A binder for an exposed patch of β-strands faces a mixed chemical problem: greasy side chains lie among charged ones and bare backbone groups, and covering one kind risks stranding another. The target here is a putative small-conductance mechanosensitive channel from Sphingomonadaceae, possibly just one domain of it.

Target sequence: MLGTVFLYVDPTADVARIRAKLVEVTTANARWDKRVVLLQVTDHRADALELRCLLSARNAGVAFDLRCDVREAMLDFLRTEMPEALVRGRQRIETAEGAAMVPFTRPSDAAG

Starting design, a 64-residue minibinder: QKVRAMIRRMQRQLDRMAQEYEQLEARGASDEEIERLAERMQALVELTDDVTLAEIARQRARAQ

The two are predicted to dock like this:
């Protein structure tokens, strides 16, 4: 069973490093069935690269859990070790008068 | 524009292989057959990423 994770990063990000980390995180996760771990650039725009990760697991339930684990590990890696790869939302905050950089969550976008 | 067309072509090719992967699982194909397809998918992605990243880098160098 194949699971999908999407990541969005700055167009200048070091994709090879991101792919290496995906392999490391997935290999360390016992839910991975050792068949498929892939990262592919699936869109390229001026503001972002879309990266699609494919991960294999034994069944759909395990695939769902593996996706959640890997997504969290990859976002934590980007935030702490590759902050330059984060999408340019930080520049918009700078143009807002005196607004602090505020992490936001888009729960309404989770319906997909 | 050339980079995006290249990305879409490779995405479609991997999507076809991913569909084949799931069809093999549904038919109860051997582990060897599934693993051989997974190796081909890996090789395709590695080649595709190398080409895509190289073209992006060339476009950036010309812009400087």
């Amino acid at each position: 069973m194949l699971g999908t994770v999407f990541l969005y990063v700055d167009p200048t990000a070091d994709v090879a490093r991101i792919r290496a980390k995906l392999v490391e995180v997935t290999t360390a996760n016992a839910r991975w069935d050792k068949r498929v771990v892939l990262l592919q650039v699936t869109d390229h725009r001026a503001d972002a690269l879309e990266l699609r990760c494919l991960l294999s697991a034994r069944n759909a339930g395990v695939a769902f859990d593996l996706r959640c684990d890997v997504r969290e590990a990859m976002l934590d890696f980007l935030r702490t070790e590759m902050p330059e790869a984060l999408v340019r939302g930080r520049q918009r905050i700078e143009t807002a008068e005196g607004a602090a950089m505020v992490p936001f969550t888009r729960p309404s976008d989770a319906a997909g | 524009q050339k980079v995006r067309a290249m990305i879409r072509r490779m995405q479609r090719q991997l999507d076809r292989m991913a569909q084949e992967y799931e069809q093999l699982e549904a038919r109860g194909a051997s582990d060897e057959e599934i693993e051989r397809l997974a190796e081909r998918m890996q090789a395709l992605v590695e080649l595709t990423d190398d080409v895509t990243l190289a073209e992006i880098a060339r476009q950036r160098a010309r812009a400087q």

Two binder helices meet the target, and every swap below is in the binder. All structures and outcomes are model predictions, and none has been checked in the lab.

The variant R4I/M41L/L53Y is predicted to impair binding severely. In the starting design, R4 forms a salt bridge with target D43, M41 rests on target L38, and L53 on target V15. The variant has no reliable bound structure, so the cause cannot be traced.

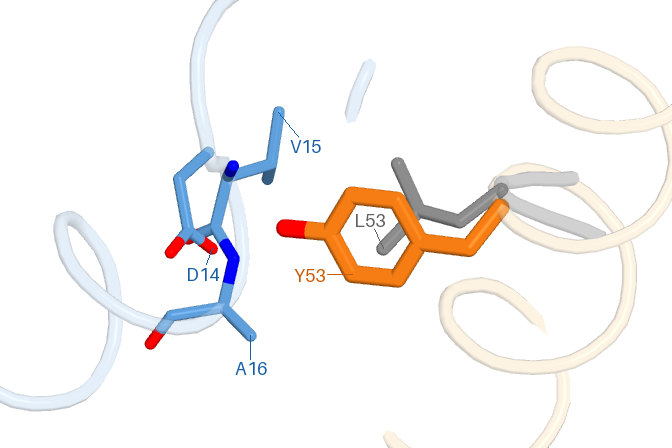
L53Y near target D14, V15 and A16, overlaid on the earlier pose, with the old side chain gray, the new one orange and target residues blue. In every panel, a dashed line is a polar contact in that particular model; a bond that most other predictions lack is treated as absent in the text.

With Q11R/E35R, the modelled interaction gets stronger. Q11 only leans on target T42, whereas the longer arginine also hydrogen-bonds to its backbone. That seems the likelier source of the gain, since the binder's new R35 merely grazes target R35. This becomes the current lead.

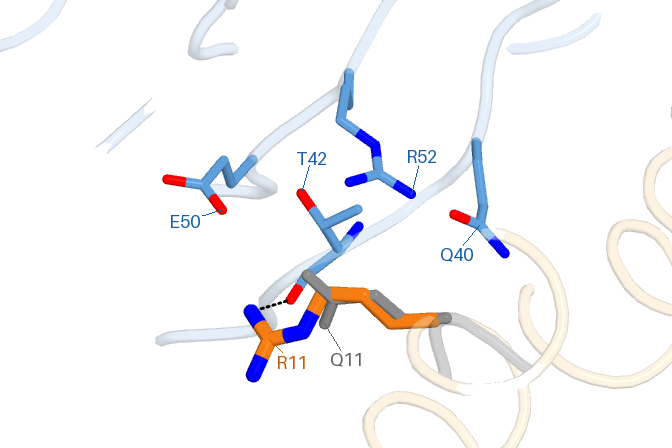
Q11R with target Q40, T42, E50 and R52.

A18V/E25D leaves predicted binding about level. Valine makes fuller contact with target L2 than alanine does. Aspartate, though shorter than glutamate, keeps both the hydrogen bond to the backbone of target M1 and the salt bridge to target R35. The lead stays.

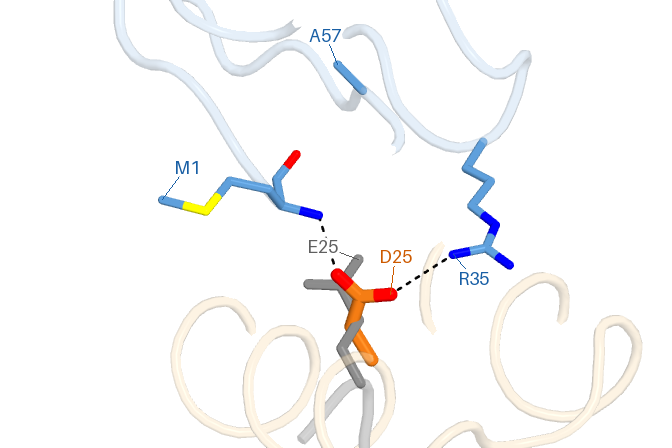
E25D with target M1, R35 and A57.

E25D/L53M also makes little difference to the modelled interaction and is set aside. D25 again preserves both polar links, and flexible methionine takes over leucine's contact with target V15.

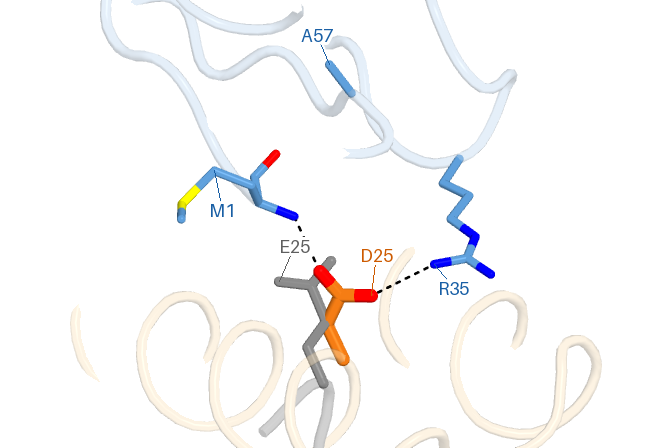
E25D beside target M1, R35 and A57.

For E25R/D31L/R35K, predicted binding falls sharply. No dependable pose emerges, but the binder's E25 and D31 both pair with target R35 in the lead. Removing both acids and putting a positive charge in place of one plausibly turns attraction into repulsion.

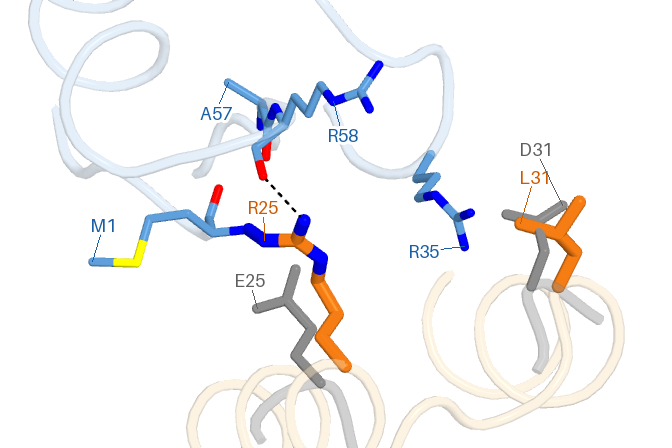
E25R and D31L with target M1, R35, A57 and R58.

E25L/D31P/R35F weakens the modelled interaction. L25 only brushes target M1 and R35, while P31 and F35 find no lasting partner. Both salt bridges to target R35 are gone, and nonpolar side chains apparently do not make up for them.

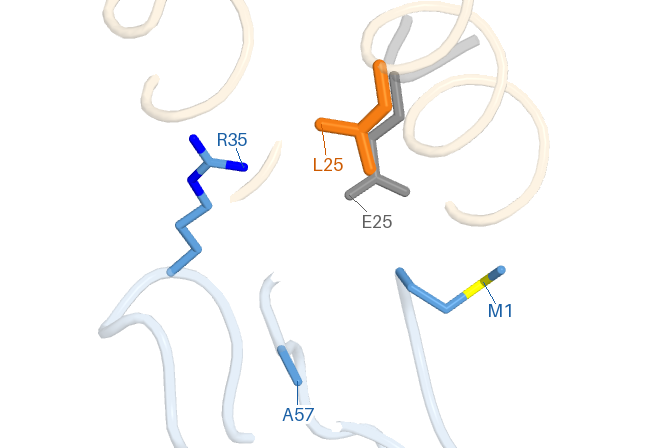
E25L with target M1, R35 and A57.

D31F/L53F is predicted to impair binding greatly. F31 lies against target R35 instead of pairing with its charge, and F53 touches target V41 as well as V15. The lost salt bridge, the bulkier ring at 53, or both may outweigh the added contact.

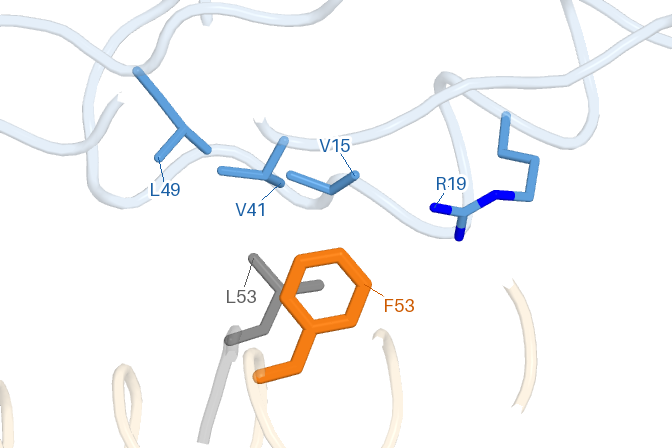
L53F with target V15, R19, V41 and L49.

The modelled interaction gets weaker with I7Y/M10D/R35Q. Y7 keeps isoleucine's contacts with target T42, D43 and H44 but loses V41. D10 retains the backbone hydrogen bond to target Q40, though placing a charge there may be costly. Q35, like the arginine it replaces, hardly reaches the target.

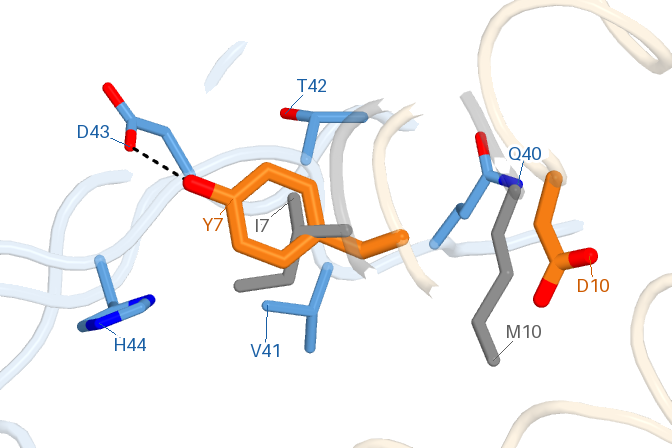
I7Y and M10D along target Q40 to H44.

A18M/A38L/L53H has no clear effect on predicted binding. Both enlarged side chains gain contact, M18 with target L2 and L54, and L38 with target R35 and V36. H53, however, lets go of target V15. Gains and losses may cancel, and the lead is unchanged.

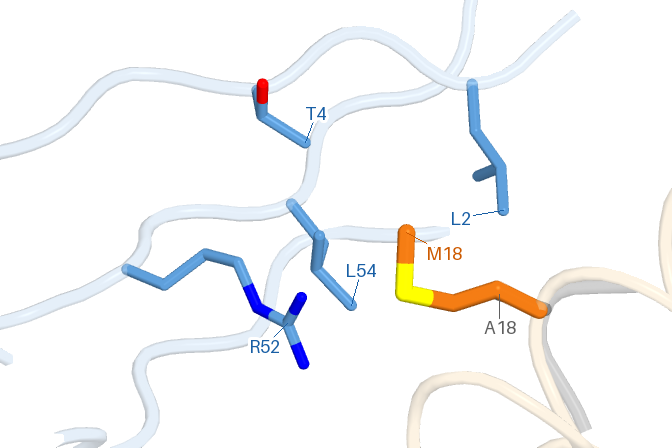
A18M with target L2, T4, R52 and L54.

V3T/L14F/D49N is predicted to improve binding. Phenylalanine adds target L38 to the Q40 and L54 that leucine touches. Position 49 trades a salt bridge with target R19 for hydrogen bonds to the backbone of target L39 and V41, which suits an amide able to both donate and accept. T3 loses a faint contact with target H44. No single swap can take the credit, and all three enter the current lead.

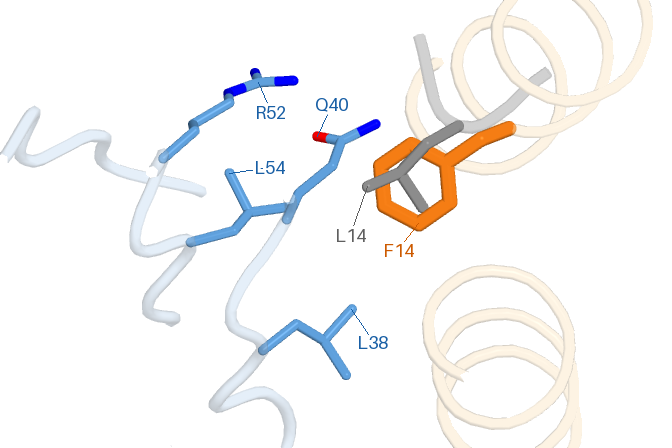
L14F with target L38, Q40, R52 and L54.

With I34V/E39R, the modelled interaction barely moves. Valine still sits against target R35, and position 39 has no steady partner with either charge. Neither swap is kept.

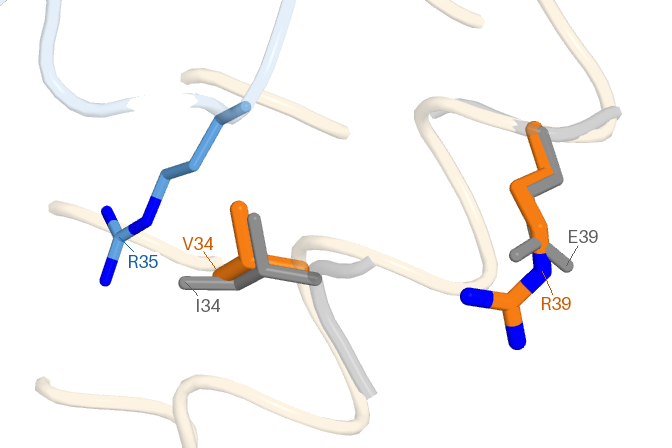
I34V and E39R with target R35.

Y21H/I56Q makes the modelled interaction much weaker. Histidine reaches target L2 and V36 but loses tyrosine's contact with target R35. Q56 has the same target neighbours as isoleucine, H44 and L49. Smaller or more polar side chains probably cover these surfaces less well.

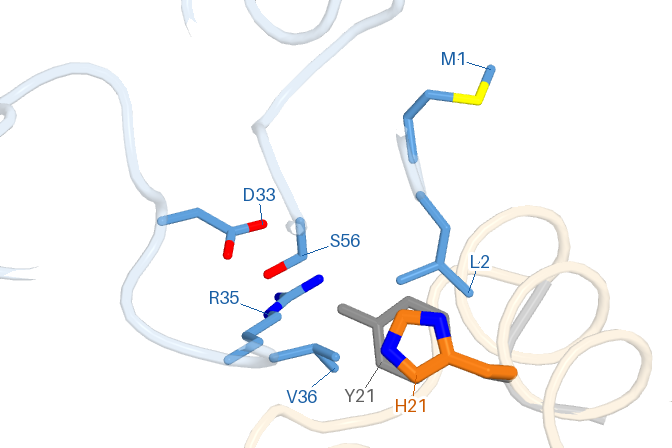
Y21H with target M1, L2, D33, R35, V36 and S56.

A large drop in predicted binding follows F14Y/E22L. Tyrosine keeps only target Q40, losing L38 and L54, perhaps because its hydroxyl is awkward between two leucines. L22 still touches target L2 but gives up glutamate's hydrogen bond to that residue's backbone.

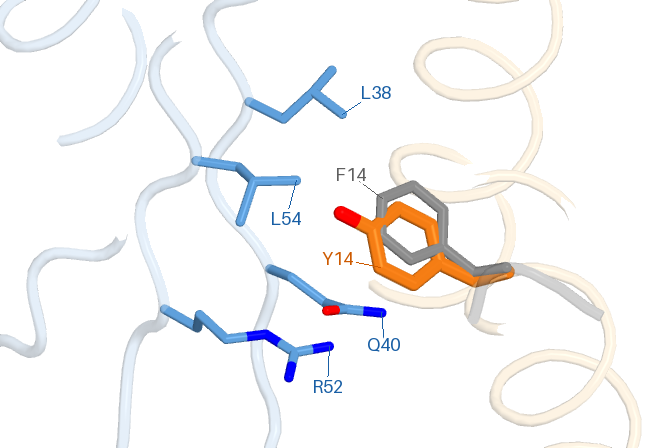
F14Y with target L38, Q40, R52 and L54.

R11K/Y21W/Q59R is predicted to impair binding. Lysine loses arginine's hydrogen bonds to the backbone of target V41 and T42, and brings its charge close to target R52. R59 drops a hydrogen bond to target H44. Tryptophan adds contact with target S56, but the bridge from binder D31 to target R35 disappears.

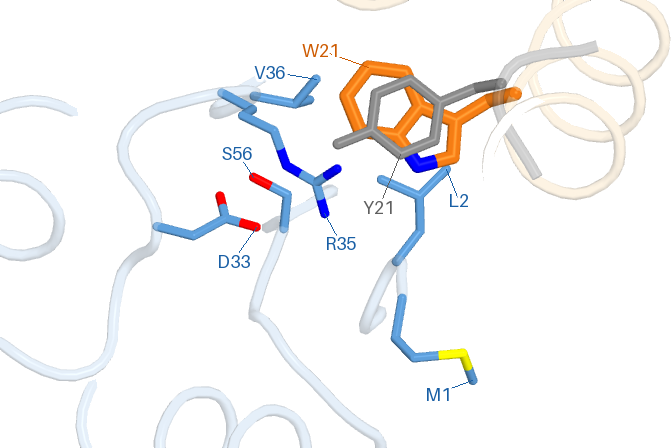
Y21W with target M1, L2, D33, R35, V36 and S56.

E25Q/N49L/I56Q gives a weaker modelled interaction. Neutral Q25 holds the backbone of target M1 but loses the salt bridge to target R35. Leucine cannot reproduce asparagine's hydrogen bonds and meets target V15 instead. The binder shifts, with Q56 leaving target H44 and L49 to bond with the backbone of target P11 and A13.

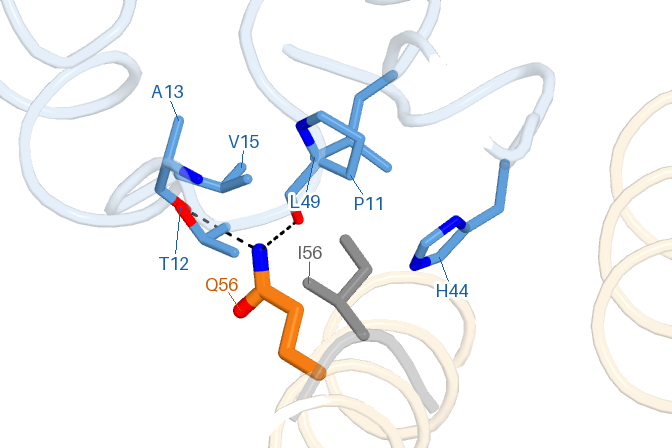
I56Q with target P11, T12, A13, V15, H44 and L49, the old binder overlaid on the new pose.

Q1S/D15E/A18V strengthens the modelled interaction. In the lead, D15 scarcely reaches target R52, while glutamate, one carbon longer, forms a salt bridge. That is the likeliest explanation, since position 1 has no steady contact and V18 only skims target L2 and L54. The trio is carried forward in the current lead.

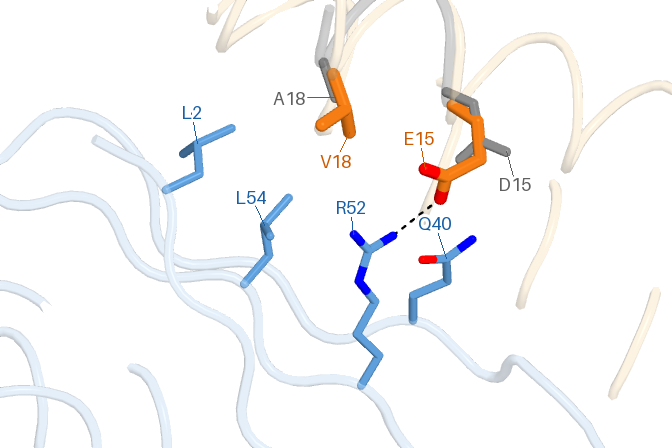
D15E and A18V with target L2, Q40, R52 and L54.

Y21N/E25Y/Q59Y is predicted to weaken binding markedly. Small N21 keeps target L2 but loses V36. Y25 hydrogen-bonds to target D33, at the price of glutamate's links to the target's M1 backbone and R35. Position 59 remains marginal, so the damage probably lies at 21, 25 or both.

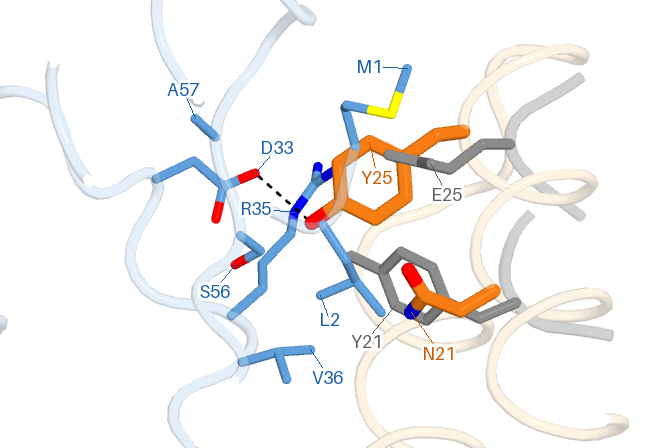
E25Y and Y21N with target M1, L2, D33, R35, V36, S56 and A57.

Under V18T/I34E/N49F, the modelled interaction gets far weaker. T18 rests on target L2, and E34 gains a salt bridge to target R35. But F49 abandons the backbone of target L39 and V41 for target V15, A16 and R19. As with leucine at 49, losing those hydrogen bonds is a plausible cause.

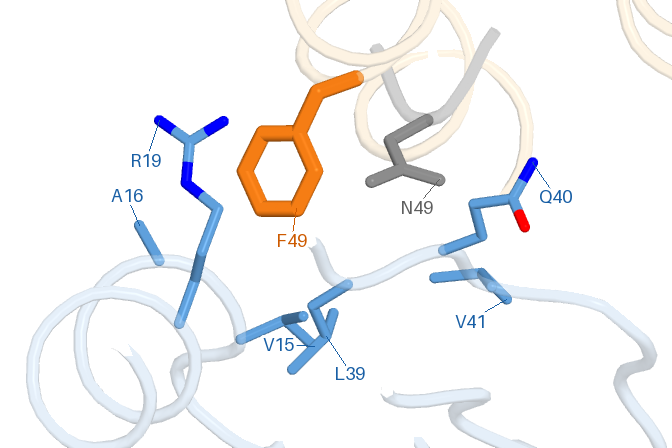
N49F with target V15, A16, R19, L39, Q40 and V41.

The best design overall carries Q1S/V3T/Q11R/L14F/D15E/A18V/E35R/D49N. Its interface is modelled with confidence, and it is predicted to bind far better than the start.

Final design: SKTRAMIRRMRRQFERMVQEYEQLEARGASDEEIRRLAERMQALVELTNDVTLAEIARQRARAQ

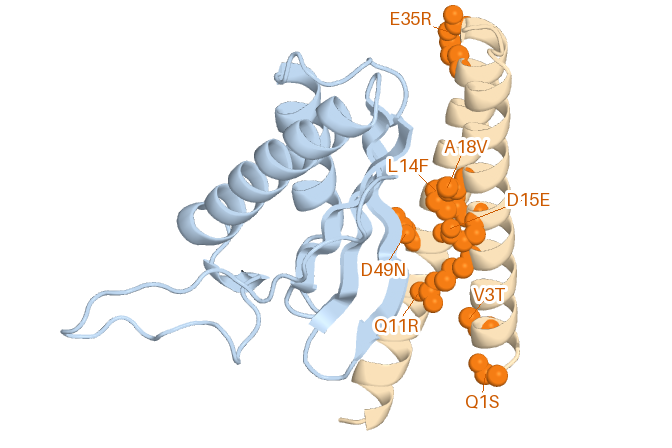
The whole final complex, with the target pale blue, the binder pale orange and side chains that differ from the start as orange spheres.

What does this target want? With the caveat that swaps always came in groups, the predictions favor hydrogen bonds to its strand backbone, from binder R11 and N49 around target L39 to T42. They favor acids facing its arginines: E15 for target R52, and D31 plus either glutamate or aspartate at 25 for target R35. Binder E46 also pairs with target R19.

Between these polar links, the predictions favor well-fitted nonpolar surfaces: F14 on target L38 and L54, Y21 on target L2 and V36, leucine or methionine at 53 on target V15, and I56 against target H44. Binder M41 and V45 help cover target L38.

The predictions argue against removing the acids near target R35, nonpolar side chains at 49, tyrosine at 14, replacing Y21 or I56, and phenylalanine or tyrosine at 53. Extra contact alone does not seem to pay when it costs a well-placed hydrogen bond or salt bridge.